Fitting a minibinder to a Rimavirus minor tail protein

Near the end of a helix in the minor tail protein of an unclassified Rimavirus sits a phenylalanine. That protein is our target, and two helices of an 85-residue minibinder meet around this aromatic ring. Every structure and binding outcome described here is a computer prediction, not a measurement.

The target sequence is: MAYNETPSDWKVTMKKADKIALGYILSTAALSGIFIIKGYVQHRAAQKELQTEIDAKRHATATVLKMFLEDKIRTQEEFEREYQFAYMTYRYNR

The binder starts as: MDEDLERLESFLRSLKRKHPGNSEKLFIIQLLFLVLDLIKELEESGNDSGKKLGKKVIKKIREYNPDDDDDLDLAMDEMAELLSQ

In silico complex, binder last:
């Protein structure tokens, strides 16, 4: 009888709710995964930028201290000029 | 070792404040900040490529600096000790 299929309609309705809930769970998991990957990529980019900054400062430090030992720098003005030049050349103009 | 480096950095900053307008001492203090950076690099990475450089810089400052500044000598003594470890 057609109305005895009402239990089947209930099962179909519950199956639809399960599929909708699963769709929300999978969509939420996918969006969460996208945000986690994006955050990881941004974190790696920030780490690379920090390391480049550290390397540029180390290069400038070594360069200027060697120039001091060679008597090529004798004043604070010369020091600041040569440090900035070595830093900028390494950091940006390579 | 981190406490020693922070104390040295604070000490150098205080020396910088004590000598406004003394361009020769300010230059020496700036050089010591760079030697401190070499010591920090040695501690963070174990890279001792700057160890000899730092020792030579301190030696040259002492030979070149006629001022008998006890505070600068104390800072240089500690930095030389850290570079020798």
């Amino acid at each position: 009888m057609a109305y005895n299929e009402t239990p089947s309609d209930w099962k179909v309705t519950m199956k639809k709710a399960d599929k909708i809930a699963l769709g929300y769970i999978l969509s939420t998991a996918a969006l969460s995964g996208i945000f986690i990957i994006k955050g990881y990529v941004q974190h790696r980019a920030a780490q690379k930028e920090l390391q480049t900054e550290i390397d540029a400062k180390r290069h400038a430090t070594a360069t200027v201290l060697k120039m001091f030992l060679e008597d090529k720098i004798r004043t604070q003005e010369e020091f600041e000029r040569e440090y900035q030049f070595a830093y900028m050349t390494y950091r940006y103009n390579r | 070792m981190d406490e020693d480096l922070e104390r040295l950095e604070s000490f150098l900053r205080s020396l910088k404040r004590k000598h406004p307008g003394n361009s020769e001492k300010l230059f020496i203090i700036q050089l010591l900040f760079l030697v401190l950076d070499l010591i920090k690099e040695l501690e963070e990475s174990g890279n001792d490529s700057g160890k000899k450089l730092g020792k030579k810089v301190i030696k040259k400052i002492r030979e070149y600096n006629p001022d008998d500044d006890d505070d600068l000598d104390l800072a240089m003594d500690e930095m030389a000790e850290l570079l020798s470890q």

The phenylalanine is F68, and with the target's L65, L69 and F79 it forms a hydrophobic patch. Toward one end lie the target's R58 and T61, and at the other are a loop containing D71, I73, R74 and T75, and then Q76. Each round tries one or two substitutions on the working design, the best binder so far.

What does S49D do in the binder's third helix? It is predicted to destabilize the complex severely. S49 has no lasting contact with the target, and the variant cannot be placed reliably, so contacts do not explain the result.

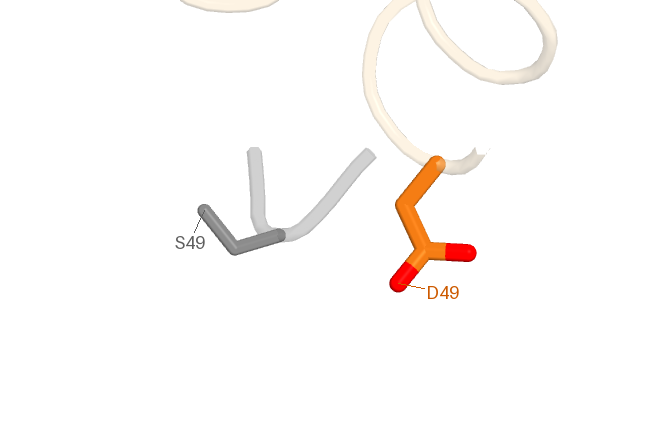
S49D is overlaid on the earlier pose, with the old side chain gray and the new one orange; target residues, blue in close-ups, are too distant to appear. In every panel, a dashed line is a polar contact in that particular model; a bond that most other predictions lack is treated as absent in the text.

How do L26A and E41M fare in the second helix? Together they are expected to hurt a great deal. Position 26 only grazes the target's Q76 either way. M41 rests against the target's R58 and T61, but a neutral methionine cannot keep glutamate's salt bridge to R58, and the binder's L38 leaves the target's T61 and L65. Either substitution could be responsible.

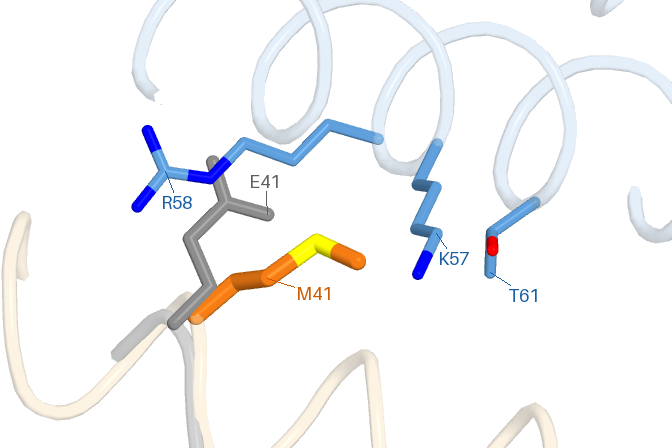
E41M is shown with target residues K57, R58 and T61.

What about F27W, also in the second helix? It is predicted to impair binding. F27 nestles among the target's F68, I73, R74, T75, Q76 and F79. Tryptophan keeps most of these partners but loses R74 and T75, which suggests that its double ring fits less neatly against the loop.

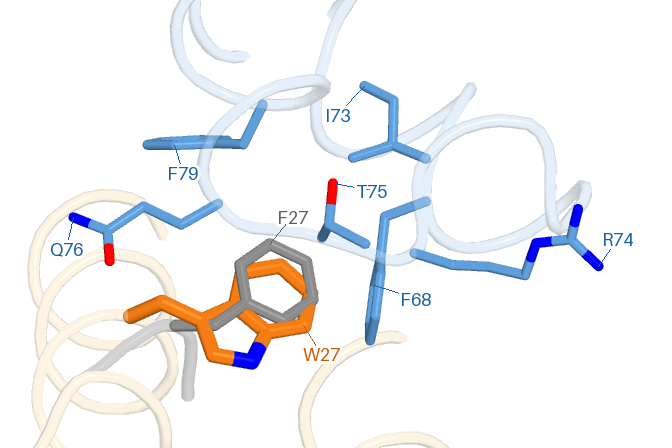
F27W is shown with target residues F68, I73, R74, T75, Q76 and F79.

What happens with L34E in the second helix and V57I in the third? The pair is predicted to be harmful. E34 gains a hydrogen bond to the target's T61 but loses leucine's contact with Y83, while I57 loses valine's contact with the target's F68. The binder shifts: its Y64 hydrogen-bonds to the backbone of the target's R74, and its L38 and L53 shed contacts. A charge beside the hydrophobic patch may be costly, though neither change is tested alone.

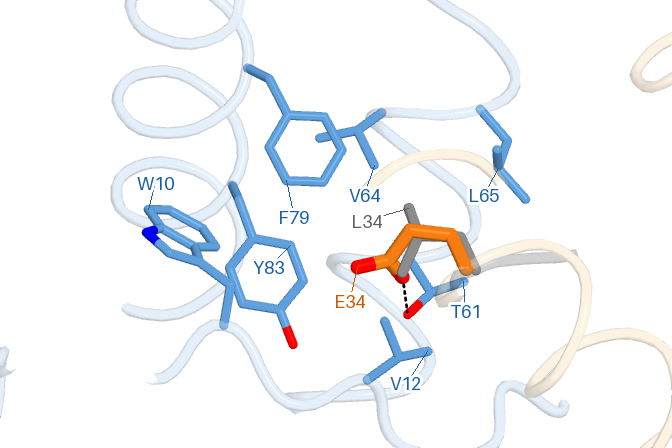
L34E is shown with target residues W10, V12, T61, V64, L65, F79 and Y83, with the old binder overlaid on the new pose.

And L38I with K60W, again one in each helix? These are predicted to impair binding sharply. In the working design, L38 touches the target's T61 and L65, while K60 lies along the target's F68 and L69 and forms a salt bridge with D71. Tryptophan cannot supply that charge, but with no dependable pose for the variant, the cause is uncertain.

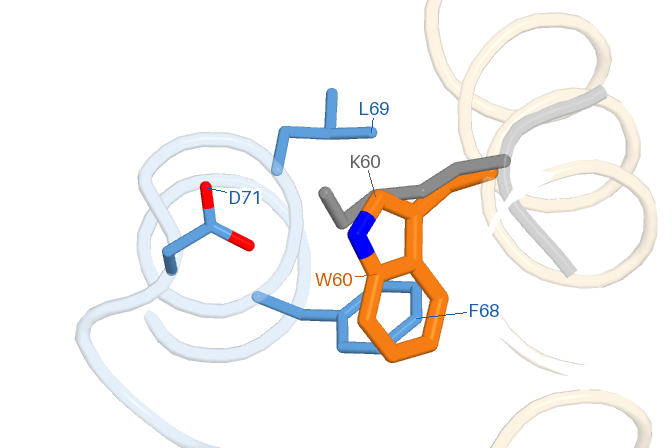
K60W is overlaid on the earlier pose beside target residues F68, L69 and D71.

What does the conservative substitution E41D do? It is predicted to be very harmful. E41 forms a salt bridge with the target's R58, and aspartate offers the same charge on a side chain one carbon shorter. Reach might matter in this particular design, but the variant finds no convincing placement, so that remains a guess.

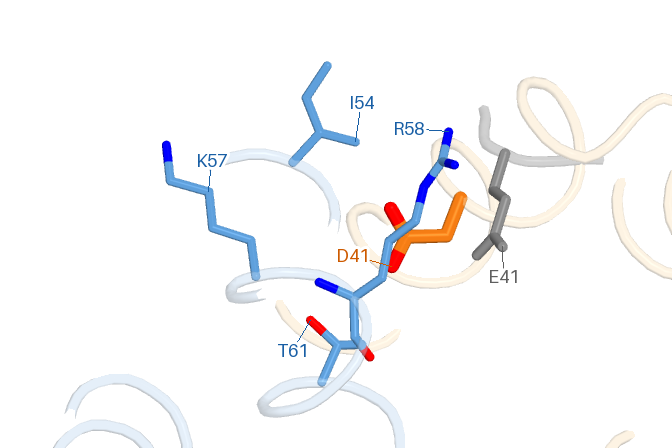
E41D is overlaid on the earlier pose beside target residues I54, K57, R58 and T61.

How does the second helix take Q30L and V35A? The combination is predicted to destabilize the complex greatly. Position 30 trades the target's F79 for Q76, while position 35 only brushes the target's L65 before and after. The binder shifts, bringing its Y64 onto the target's F68, but F27 loses the target's F68 and I73, and L38 loses T61. Unseating F27 may be part of the cost.

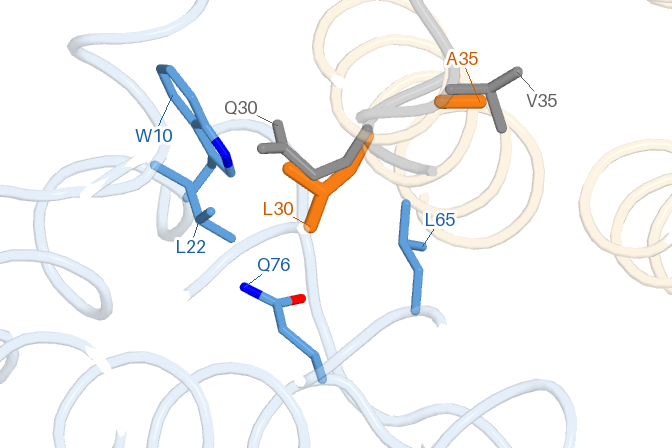
Q30L and V35A are shown with target residues W10, L22, L65 and Q76, with the old binder overlaid on the new pose.

What comes of L34I? It is expected to hurt. Isoleucine keeps the target's L65 and F79 but loses T61 and Y83, and the binder's F27 and L38 lose contacts too. Leucine and isoleucine are equally large and similarly oily, so the likely difference is shape, since isoleucine branches closer to the backbone.

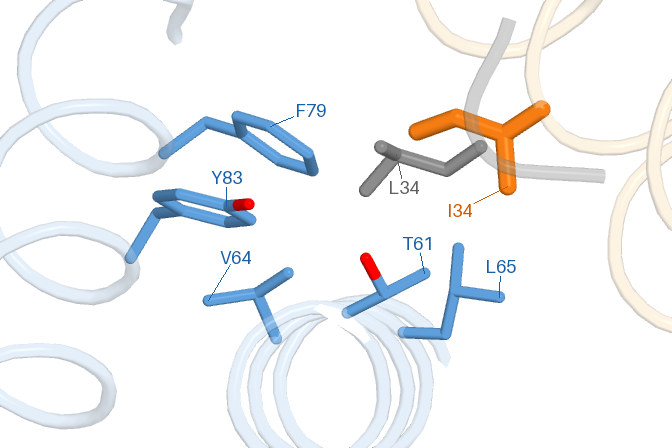
L34I is shown with target residues T61, V64, L65, F79 and Y83.

What comes of L34N? It is predicted to improve binding, and it enters the working design. Asparagine gives up the target's Y83, stays against T61, L65 and F79, and adds a hydrogen bond to T61. The binder's L53 also picks up the target's L69. Glutamate bonded to T61 too, so the advantage plausibly lies in doing so with a neutral side chain that branches where leucine does.

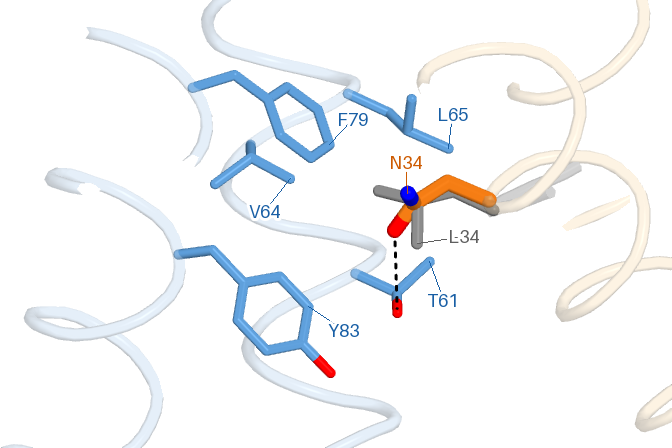
L34N is shown with target residues T61, V64, L65, F79 and Y83.

What about Q30S in the second helix with L53F in the third? The pair is predicted to stabilize the complex, and both are carried forward. S30 stays against the target's F79 and adds a hydrogen bond to Q76. F53 covers the target's L65, K66 and L69 but gives up A62. Meanwhile the binder's V35 settles onto the target's L65 as L38 leaves T61 and L65. The gain could come from the hydrogen bond, the broad ring on a nonpolar surface, or both.

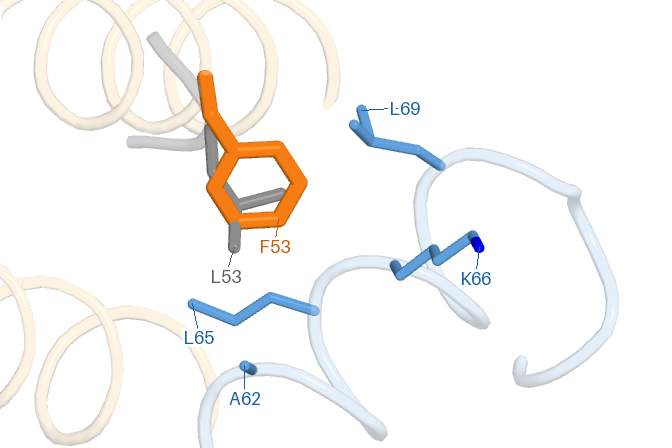
L53F is shown with target residues A62, L65, K66 and L69.

How do E41I and E44Y fare, late in the second helix? They are predicted to impair binding. By now E41 simply leans on the target's R58, and E44 supplies the salt bridge. I41 keeps its contact, but Y44 lies against the target's F35 instead. Leaving the arginine without an acidic partner is a plausible cost.

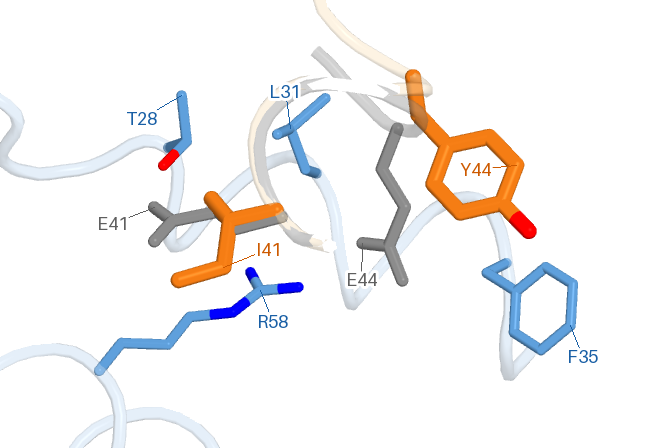
E41I and E44Y are shown with target residues T28, L31, F35 and R58, with the old binder overlaid on the new pose.

What happens when E41D comes with V57S? The pair is predicted to be harmless but no real gain, so the working design stays. D41 forms a salt bridge with the target's R58, while S57 only skims the target's L65, F68 and L69, where valine sat snugly. N34 loses its hydrogen bond to the target's T61 and touches Y83. Gains and losses may cancel. E41D alone was predicted to be very harmful earlier, so its effect seems to depend on its surroundings.

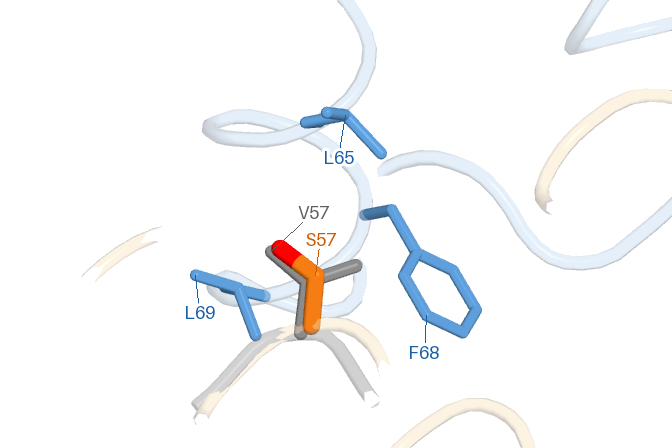
V57S is shown with target residues L65, F68 and L69.

What does F27H do? It is expected to hurt badly. Histidine hydrogen-bonds to the target's Q76 and the backbone of R74, yet of phenylalanine's packing partners it retains only Q76. The binder's S30 and V35 also lose the target's F79 and L65, respectively. Polar bonds apparently cannot replace broad nonpolar contact here.

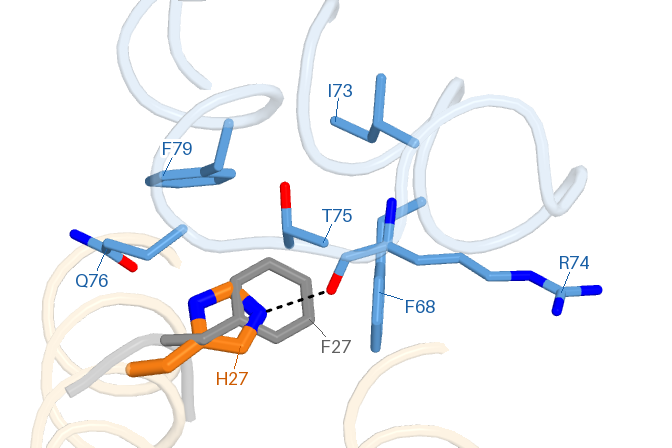
F27H is shown with target residues F68, I73, R74, T75, Q76 and F79.

And F27L, together with E6R in the first helix? Predicted binding is about unchanged, and neither is kept. Position 6 makes no persistent target contact in either form. L27 loses the target's F68 and I73 but holds R74, T75, Q76 and F79, and its backbone hydrogen-bonds to Q76. A nonpolar side chain may therefore serve here without being aromatic.

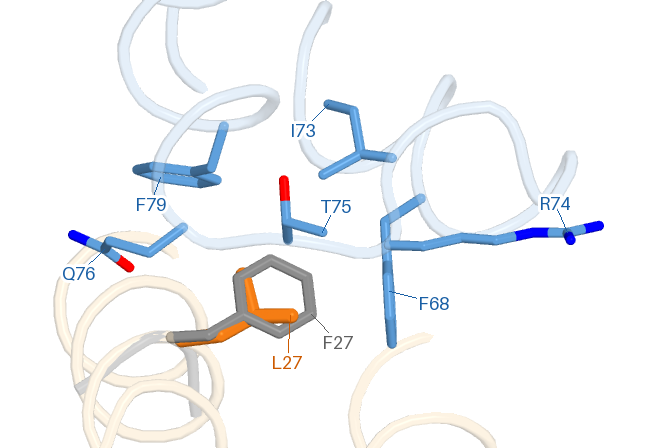
F27L is shown with target residues F68, I73, R74, T75, Q76 and F79.

What follows from N47S in a binder loop and D70A in the fourth helix? They are predicted to be harmless, with no clear benefit, and are left behind. Neither position engages the target steadily before or after, which fits the lack of effect.

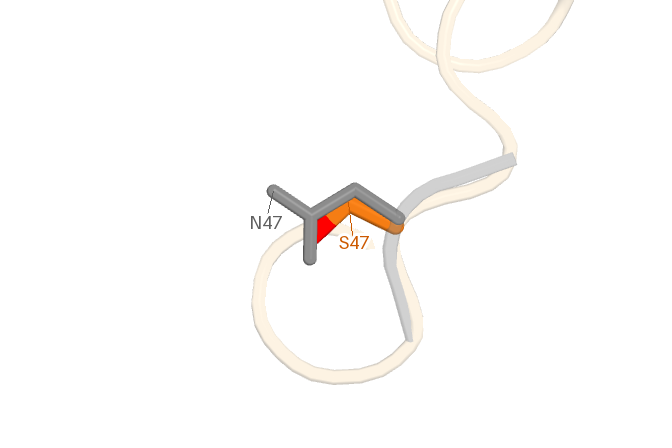
N47S is shown, with no target residue near enough to draw.

How do F27W and F53V fare together? They are predicted to destabilize the complex severely. W27 keeps the target's F68, T75 and Q76 but loses I73, R74 and F79. V53 merely brushes the target's L69, where phenylalanine covered L65, K66 and L69. Between them, S30 loses the target's F79 and N34 loses T61. Tryptophan alone was already expected to hurt, and the small valine may compound that.

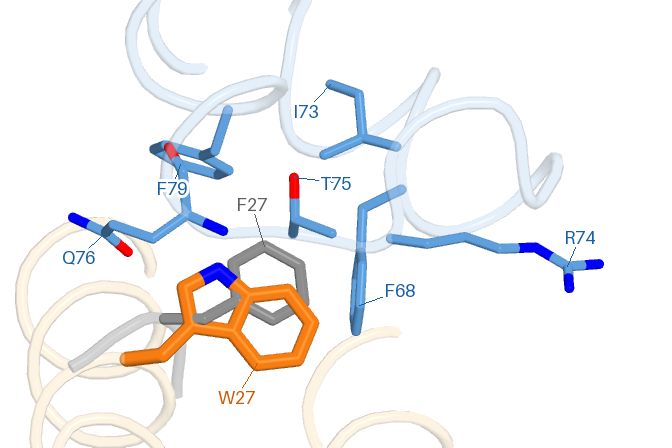
F27W is shown with target residues F68, I73, R74, T75, Q76 and F79.

What about F27N? It is predicted to impair binding greatly. No trustworthy pose emerges, so there are no new contacts to inspect. A small polar amide is presumably a poor substitute for a ring lying against the target's F68, I73 and F79.

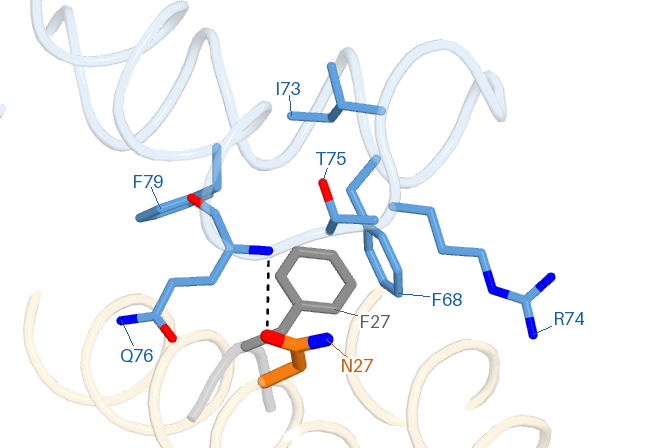
F27N is shown with target residues F68, I73, R74, T75, Q76 and F79.

What does F27Y do? It is predicted to be harmful. Tyrosine keeps most of phenylalanine's contacts and adds hydrogen bonds to the target's I73 backbone and, through its own backbone, to Q76. It loses the target's F68, but so did leucine without an evident penalty. The cost may instead lie in fitting an extra polar hydroxyl against the loop.

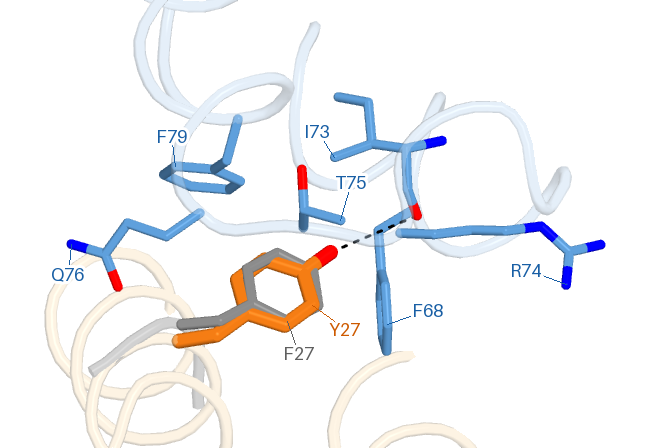
F27Y is shown with target residues F68, I73, R74, T75, Q76 and F79.

How does the third helix take F53V and K60M? The pair is expected to hurt a great deal. Valine offers less surface than F53 to the target's L65, K66 and L69, and methionine cannot reproduce K60's salt bridge with the target's D71. Either loss could matter, but the variant has no reliable placement to show which.

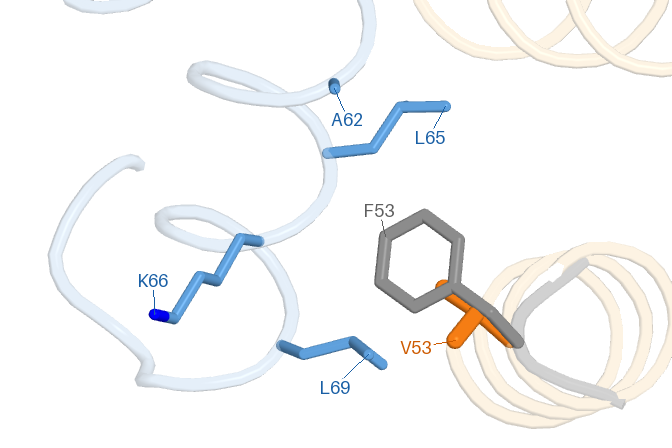
F53V is overlaid on the earlier pose beside target residues A62, L65, K66 and L69.

The best design overall carries Q30S, L34N and L53F. It is predicted to bind better than the starting design, and its interface is modelled with confidence.

Its sequence is: MDEDLERLESFLRSLKRKHPGNSEKLFIISLLFNVLDLIKELEESGNDSGKKFGKKVIKKIREYNPDDDDDLDLAMDEMAELLSQ

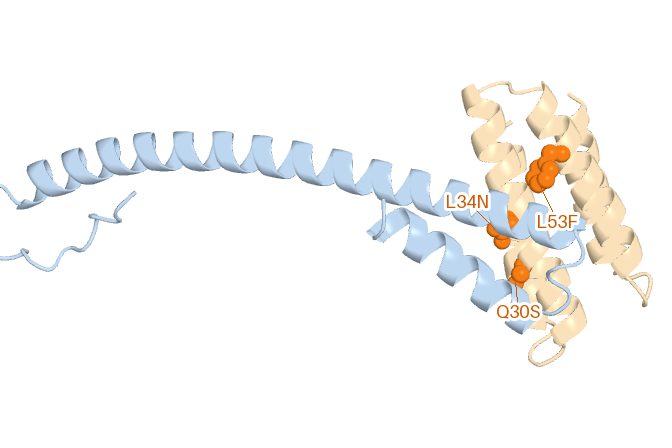
The whole final complex is shown with the target pale blue, the binder pale orange and the side chains that differ from the start as orange spheres.

The predictions favor a binder that covers the target's hydrophobic patch and pairs with the polar groups around it. Binder position 27 calls for a medium-sized nonpolar side chain against the target's loop and F79: phenylalanine, with leucine apparently tolerated. The binder's L31, V35, F53, V57, I61 and Y64 complete the cover over the target's L65, F68, L69 and F79. At the edges, a neutral N34 hydrogen-bonds to the target's T61 and a small S30 to its Q76, although S30 and F53 are favored only as a pair. An acidic E44 meets the target's R58, and a basic K60 meets its D71.

The predictions disfavor polar or oversized side chains at binder position 27, even when they add hydrogen bonds, and isoleucine at 34. From paired substitutions, they also caution against glutamate at 34, valine at 53 and removing the charges at 41, 44 or 60. Aspartate is risky at 41, depending on context, and strongly disfavored at 49, even though the serine there makes no steady contact with the target.